# Side-chain swaps in a nanobody against acetolactate synthase

The target is the small subunit of acetolactate synthase from Vibrionaceae, or possibly one domain of it.

Target sequence: MQRYILEIEANDRPVLLERVLRVIRHRGFIIKQVLATQNQASKVAAIEIIVESDRPISLLTNQIEKLWDITAVNVSTLHRA

Starting nanobody binder, numbered sequentially: QWQLVESGGGLVQAGGSLRLSCTASGFSVSTASVGWYRQTAGNEREWVAFILRRGGIEYADSVKGRFTISRDNAKNTVYLQMNSLKPEDTAVYYCAAYDYRTGDVYEYWGQGTPVTVSS

Predicted starting complex, target first:
């Protein structure tokens, strides 16, 4: 099992986080941690999600990048020291 | 090579305050996401407060308005200011850092600092 951190920036809409989490679940990734913050002035949501799977991360990122209001997605392999 | 060291824990009366410190060496907190977790015996660690590398800050509902996380890049240290402490805040407090390097993130944990809040 490999862990990844997804950093997601998006226009803040109430249902967006739900859609992202649904995509993750449907693609067979285990959600380990979700942190979501909002810049009050700009209304930009910043979301950091730790996921775990044996599946290729591109299956997930390709789907997330297609969602409306997503402005950036960054993925990194997470290593425990 | 790397190290995270928590300090500032101790015994305090309910209603009191403590400031926890998490000092890093071997990597920089300025480009890391850093957070505080706490754990009581027999339970899973719970998230308390987090500062994302891009600047976002969030708190667990149970500590909002009482705890403040901050970062001092010059001292390579993240603080947790804990005010209006309650007996329910009694736990071992852990600092975790997510050190971003191109394409990879390294998760580092401190050894913890115990906090006891007496009634």
């Amino acid at each position: 099992m490999q862990r990844y951190i997804l950093e997601i920036e998006a226009n803040d809409r109430p249902v967006l986080l739900e859609r992202v989490l649904r995509v993750i679940r449907h693609r067979g990734f285990i959600i380990k941690q979700v942190l979501a913050t909002q810049n009050q002035a700009s209304k930009v949501a910043a979301i950091e999600i730790i996921v775990e799977s044996d599946r290729p991360i591109s299956l997930l990122t390709n789907q997330i990048e297609k969602l409306w209001d997503i402005t950036a997605v960054n993925v990194s392999t997470l290593h425990r020291a | 090579q790397w190290q995270l060291v928590e300090s500032g824990g101790g015994l305090v009366q309910a209603g009191g305050s403590l400031r926890l410190s998490c000092t890093a060496s071997g990597f920089s907190v300025s480009t890391a996401s850093v957070g505080w977790y706490r754990q009581t015996a027999g339970n899973e660690r719970e998230w308390v407060a987090f500062i994302l590398r891009r600047g976002g800050i969030e708190y667990a509902d149970s500590v909002k308005g009482r705890f403040t996380i901050s970062r001092d890049n010059a001292k390579n240290t993240v603080y947790l200011q804990m005010n209006s402490l309650k007996p329910e805040d009694t736990a071992v407090y852990y600092c975790a850092a997510y050190d971003y390097r191109t394409g990879d993130v390294y998760e580092y944990w401190g050894q913890g600092t115990p906090v006891t809040v007496s009634s």

All structures and binding outcomes here are computed predictions, not measurements.

## Step 1: Y100A

Q: Binder Y100, in CDR3, lies against target I5 and E7 and hydrogen-bonds to E48. Would Y100A help or hurt the predicted interaction?

A: Hurt, badly. No reliable complex emerges, probably because alanine leaves the ring's space empty. The starting design remains the parent, the best design so far, on which each step builds.

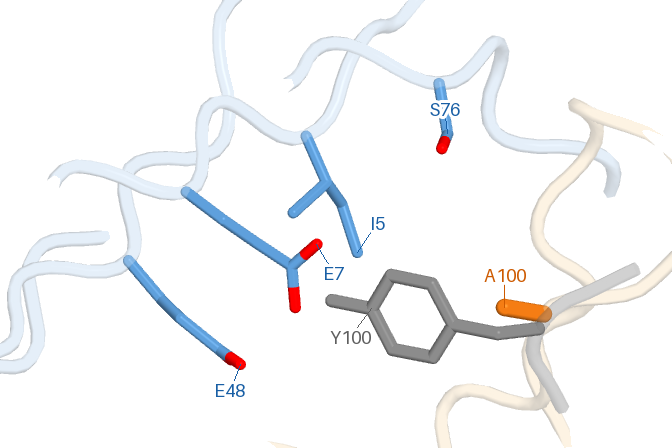
Y100A beside target I5, E7, E48 and S76, with the old side chain gray, the new one orange and target residues blue. Dashes in these pictures mark polar contacts in a single prediction; the text goes by what most predictions agree on, which may be fewer bonds.

## Step 2: A32S and Y100F

Q: Binder A32, in CDR1, has no stable target contact, while Y100 meets target I5, E7 and E48. Do A32S and Y100F together strengthen the modelled hold?

A: Yes, predicted binding strengthens, and this becomes the parent. Binder F100 loses the hydrogen bond but keeps the packing, S32 remains unengaged, and L52 gains target T37. The hydroxyl appears dispensable, though neither swap can take sole credit.

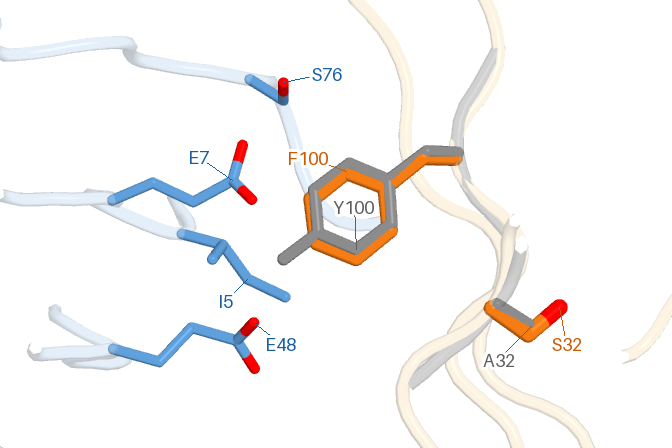
Y100F and A32S with target I5, E7, E48 and S76.

## Step 3: G56P and D104S

Q: Binder G56, in CDR2, grazes target T37; binder D104, in CDR3, rests on target H79 and hydrogen-bonds to it. Are G56P and D104S together likely to harm binding?

A: Yes, likely very harmful, so the parent stays. The binder cannot be placed with confidence. Proline may distort CDR2, or serine may lose the hold on target H79; the effects cannot be separated.

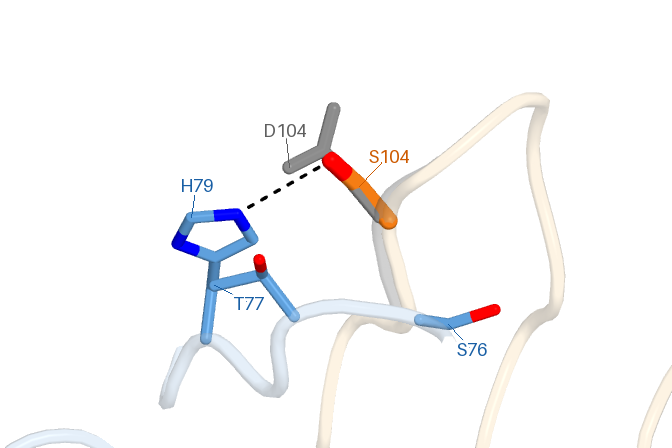
D104S with target S76, T77 and H79.

## Step 4: I57T and E107D

Q: Binder I57, in CDR2, brushes target T37. In CDR3, E107 makes backbone hydrogen bonds with target H79 and A81 and a salt bridge with R80. My budget covers only predicted improvements. Does I57T with E107D qualify?

A: It doesn't; predicted binding drops sharply. Binder T57 stays peripheral, while D107 keeps those bonds, adds a salt bridge to target R3 and touches L78. Binder Y106 also gains target A81. These contacts don't explain the loss.

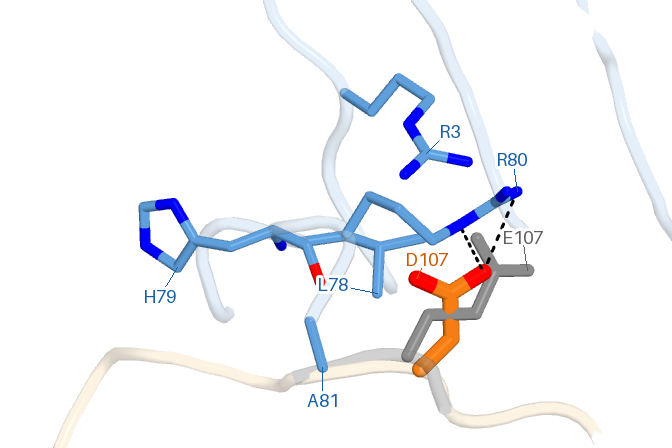
E107D with target R3, L78, H79, R80 and A81.

## Step 5: V105Q

Q: Binder V105, in CDR3, nestles among target I5, S76 and L78, its backbone pairing with T77 and H79. Would V105Q help or hurt?

A: It is predicted to hurt greatly, leaving no dependable bound structure. Valine favors strands and hydrophobic surroundings, so the longer, polar glutamine probably suits neither the pairing nor the packing.

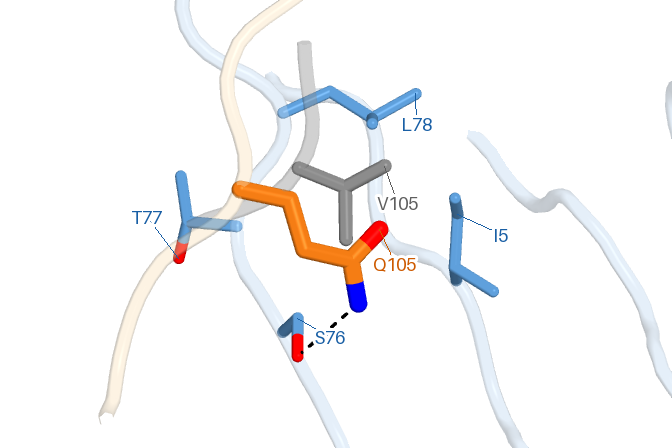
V105Q with target I5, S76, T77 and L78.

## Step 6: F100T

Q: Binder F100 covers target I5 and E7. Does F100T strengthen the modelled hold?

A: No, predicted binding gets much weaker, and no convincing complex forms. Like alanine, threonine is probably too small to replace the ring.

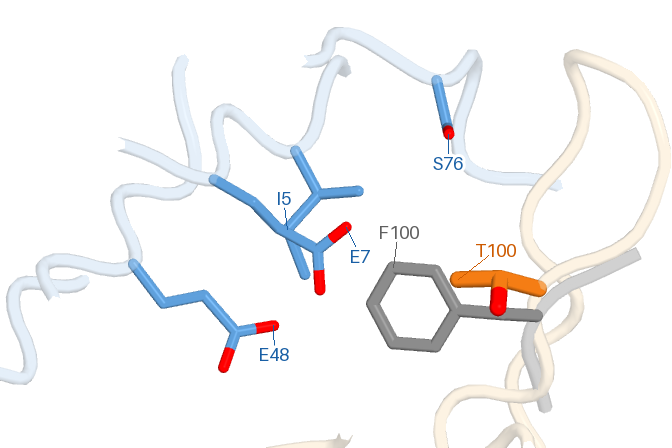
F100T with target I5, E7, E48 and S76.

## Step 7: S33T

Q: Binder S33, in CDR1, hydrogen-bonds to target E48. Is S33T likely to harm binding?

A: No, likely beneficial, and it joins the parent. T33 keeps the bond and also presses against target E48, while binder L52 gains contact with target L35. The added methyl group plausibly fills space without sacrificing the hydroxyl.

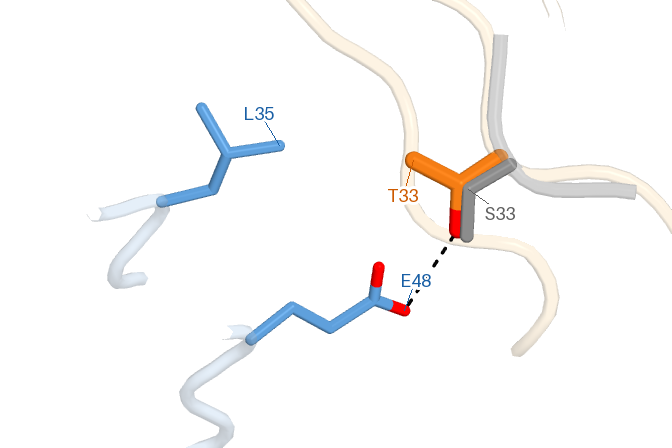
S33T with target L35 and E48.

## Step 8: G56V

Q: Binder G56 only skims target T37. If I can afford only variants expected to bind better, does G56V qualify?

A: It doesn't; computed binding falls steeply. Binder V56 leans on target T37 and binder E58 gains a hydrogen bond to it, but the packing gained in step 7 disappears. With proline also faring poorly in a pair, the loop may need glycine's small size or backbone freedom.

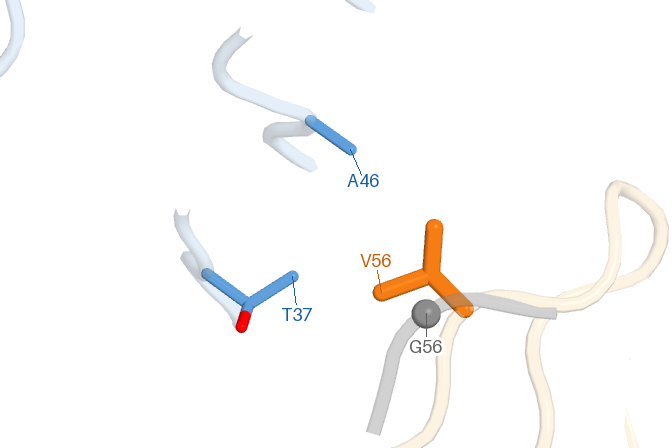
G56V with target T37 and A46.

## Step 9: F100R

Q: The ring of binder F100 sits on target I5 and the acidic E7. Would F100R help or hurt the predicted interaction?

A: Hurt, so the parent stays. R100 forms a salt bridge with target E7 and hydrogen bonds with N74 and S76, but loses the ring's packing. Polar bonds, which compete with water, apparently do not repay that loss.

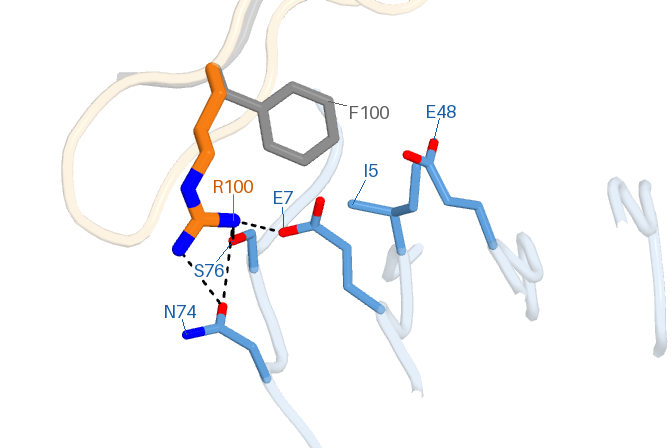
F100R with target I5, E7, E48, N74 and S76.

## Step 10: L52R

Q: Binder L52, in CDR2, fits against target L35, A46 and E48. Does L52R strengthen the modelled grip?

A: No, binding is predicted to be far weaker, with no trustworthy placement of the binder. Despite the nearby acid, this largely hydrophobic patch probably cannot accommodate a long, charged side chain.

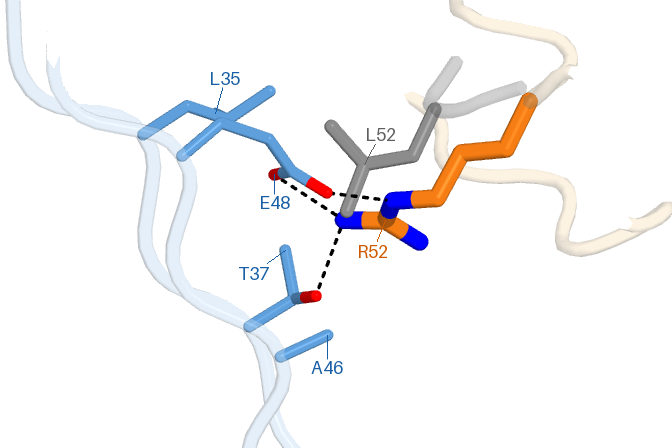
L52R with target L35, T37, A46 and E48.

## Step 11: D104V

Q: Binder D104 both touches and hydrogen-bonds to target H79. Is D104V likely to harm binding?

A: No, likely neutral, and the parent keeps D104. V104 lies against target H79 without the bond, and binder F100 gains target E48. The bond seems either to matter little or to be offset by packing.

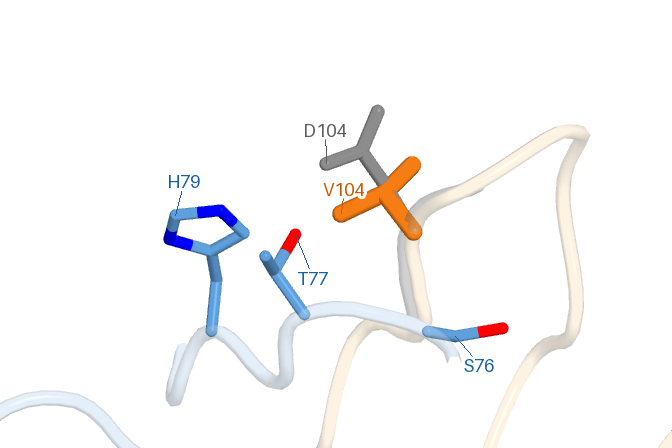
D104V with target S76, T77 and H79.

## Step 12: F50L and R53T

Q: In the binder's CDR2, F50 spans target L35, A36 and T37, and R53 forms a salt bridge with target E7. I can fund only predicted gains. Does F50L with R53T qualify?

A: It doesn't; expected binding goes far down, and the bound arrangement becomes uncertain. Losing the ring, the charge or both could be responsible.

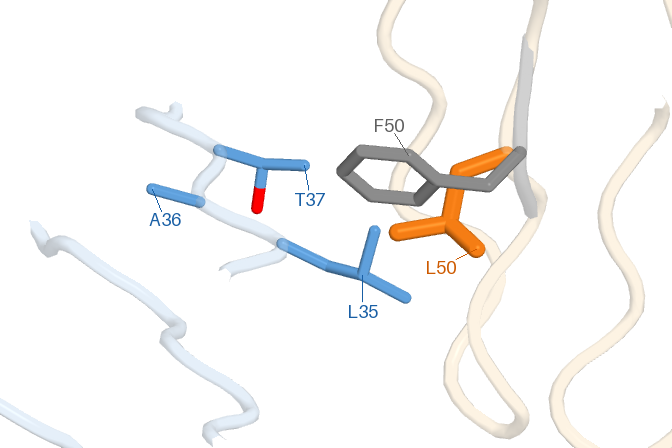
F50L, with the variant laid onto the parent's pose, beside target L35, A36 and T37.

## Step 13: Y98F

Q: Binder Y98, in CDR3, contacts target I5, I50 and L78. Would Y98F help or hurt the predicted interaction?

A: Neither, really, so it is not carried forward. F98 keeps the same partners, and binder F100 picks up target E48. On this hydrophobic patch, the ring probably matters more than the hydroxyl.

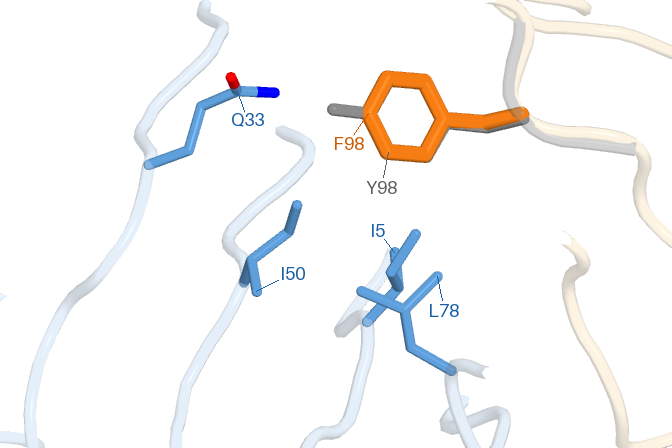
Y98F with target I5, Q33, I50 and L78.

## Step 14: F100M

Q: Binder F100 rests against target I5 and E7. Does F100M strengthen the computed hold?

A: No, predicted binding gets much weaker. M100 still touches both and adds target E48, so the contacts alone don't explain it. A flexible chain may substitute poorly for a flat, rigid ring.

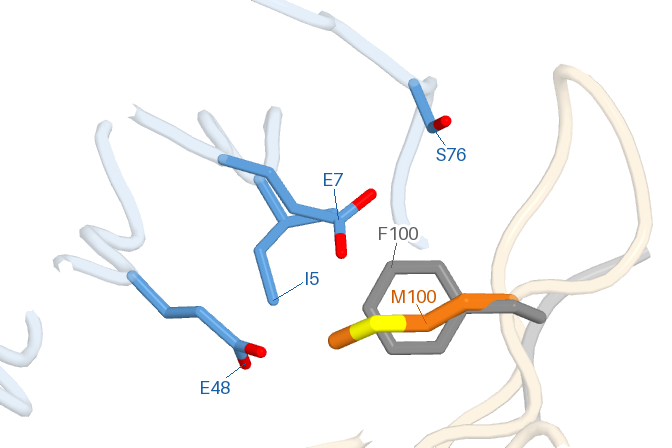
F100M with target I5, E7, E48 and S76.

## Step 15: R53M and F100L

Q: Binder R53 pairs its charge with target E7, while binder F100 covers target I5 and E7. Are R53M and F100L together likely to harm binding?

A: Yes, likely very harmful, and no credible complex results. Losing the ring fits the earlier setbacks at position 100, but the missing charge may also contribute.

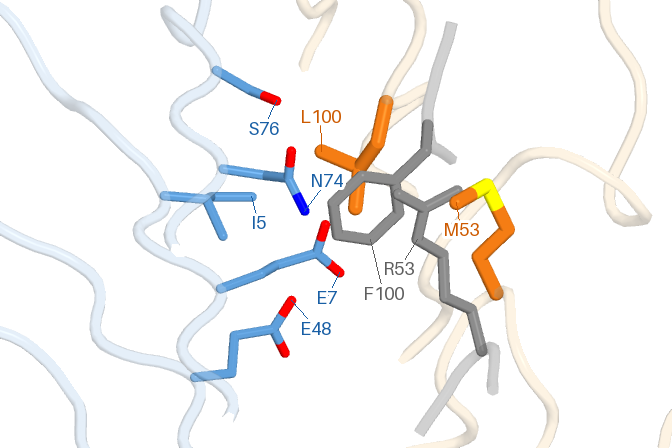
F100L and R53M with target I5, E7, E48, N74 and S76.

## Step 16: G103Q

Q: Binder G103, in CDR3, shares a backbone hydrogen bond with target T77. With money only for predicted improvements, does G103Q make the cut?

A: It doesn't; predicted binding is flat, and the parent stays. Q103 keeps the bond, which needs no side chain and so probably tolerates the swap.

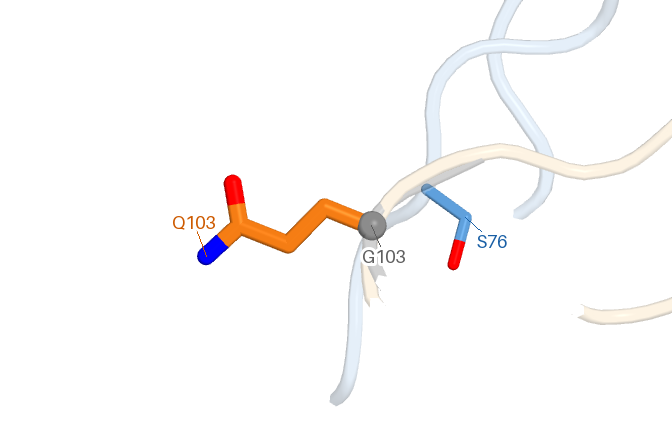
G103Q with target S76.

## Step 17: Y106H

Q: Binder Y106, in CDR3, leans on target H79. Would Y106H help or hurt the modelled interaction?

A: Hurt, by a wide margin. H106 still meets target H79, so no lost contact accounts for this. Its smaller, more polar ring may pack less favorably.

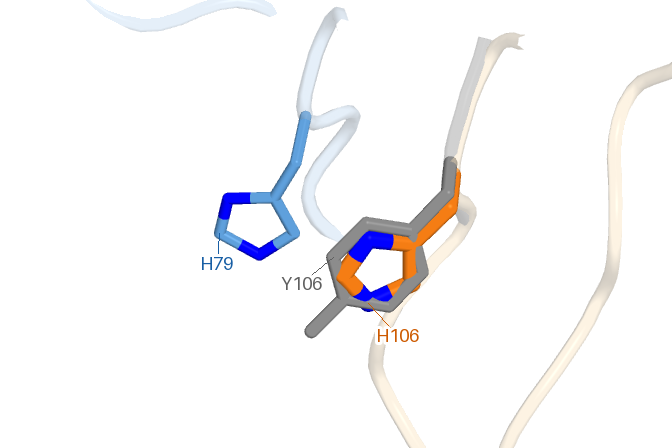
Y106H with target H79.

## Step 18: R53K and Y98F

Q: Binder R53 makes a salt bridge to target E7, and binder Y98 touches target I5, I50 and L78. Do R53K and Y98F together strengthen the predicted hold?

A: No, modelled binding gets weaker. K53 keeps the bridge, F98 loses target I5, and binder F100 gains target E48. Since Y98F alone is neutral, suspicion falls on lysine or the combination; arginine's broader charged group may fit better.

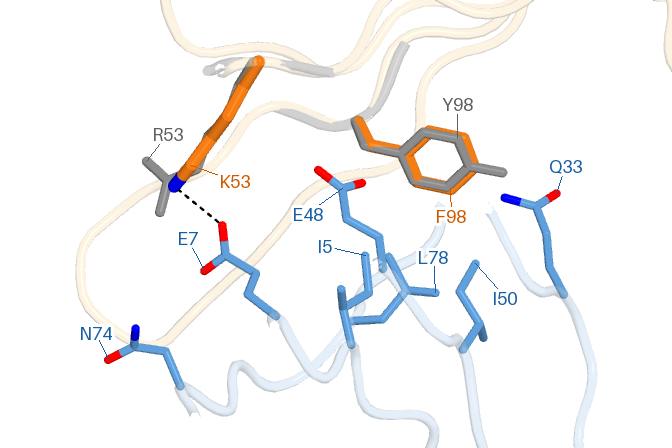
Y98F and R53K with target I5, E7, E48, I50 and L78.

## Step 19: E58V

Q: Binder E58, in CDR2, makes only glancing contact with target A36 and T37. Is E58V likely to harm binding?

A: No, likely beneficial, and the swap is kept. V58 settles onto target L35, A36 and T37. Binder I57 gains a backbone hydrogen bond to target T37, while binder W47 and F100 reach target Q33 and S76, respectively. A compact, nonpolar side chain probably lets CDR2 lie closer to this strand.

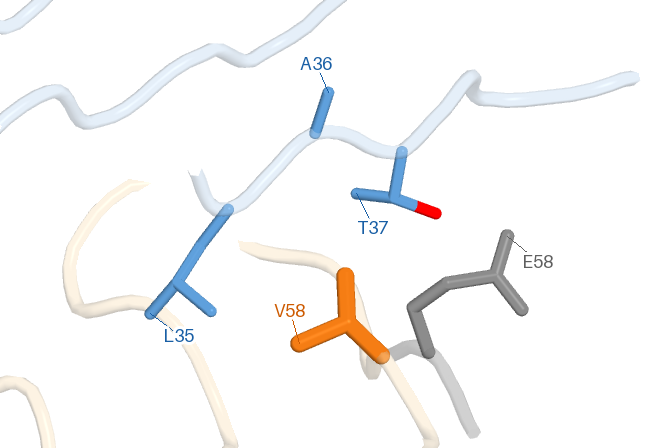
E58V with target L35, A36 and T37.

## The best design and what the target wants

The best design carries A32S, S33T, E58V and Y100F. Its modelled interface is confident, and it is predicted to bind far better than the start.

Final sequence: QWQLVESGGGLVQAGGSLRLSCTASGFSVSTSTVGWYRQTAGNEREWVAFILRRGGIVYADSVKGRFTISRDNAKNTVYLQMNSLKPEDTAVYYCAAYDFRTGDVYEYWGQGTPVTVSS

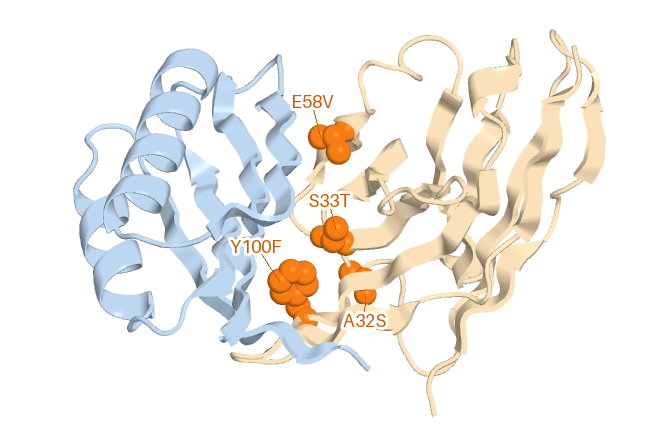
The final complex, with the target pale blue, the binder pale orange and side chains that differ from the start as orange spheres.

The predictions favor a CDR3 whose backbone, at positions 103, 105 and 107, pairs with target T77, H79 and A81. Alongside it, binder V105 and aromatic rings at 98 and 100 cover the surface around target I5. Binder Y106 is worth keeping against target H79, as is E107 against target R80, although E107 is changed only in a pair.

On the neighboring strands, the predictions favor hydrophobic binder residues F50, L52 and V58 around target L35, binder T33 against target E48, and arginine at binder 53 facing target E7. Binder R54 and the framework's W2, Y37 and W47 also make contacts, but their importance is untested.

The modelled outcomes argue against removing the ring at binder 100, putting glutamine at 105 or arginine at 52, and replacing G56. Y98F, G103Q and D104V are each tolerated without gain. Extra contacts alone promise little: the predictions favor modest swaps that add packing while preserving the existing fit.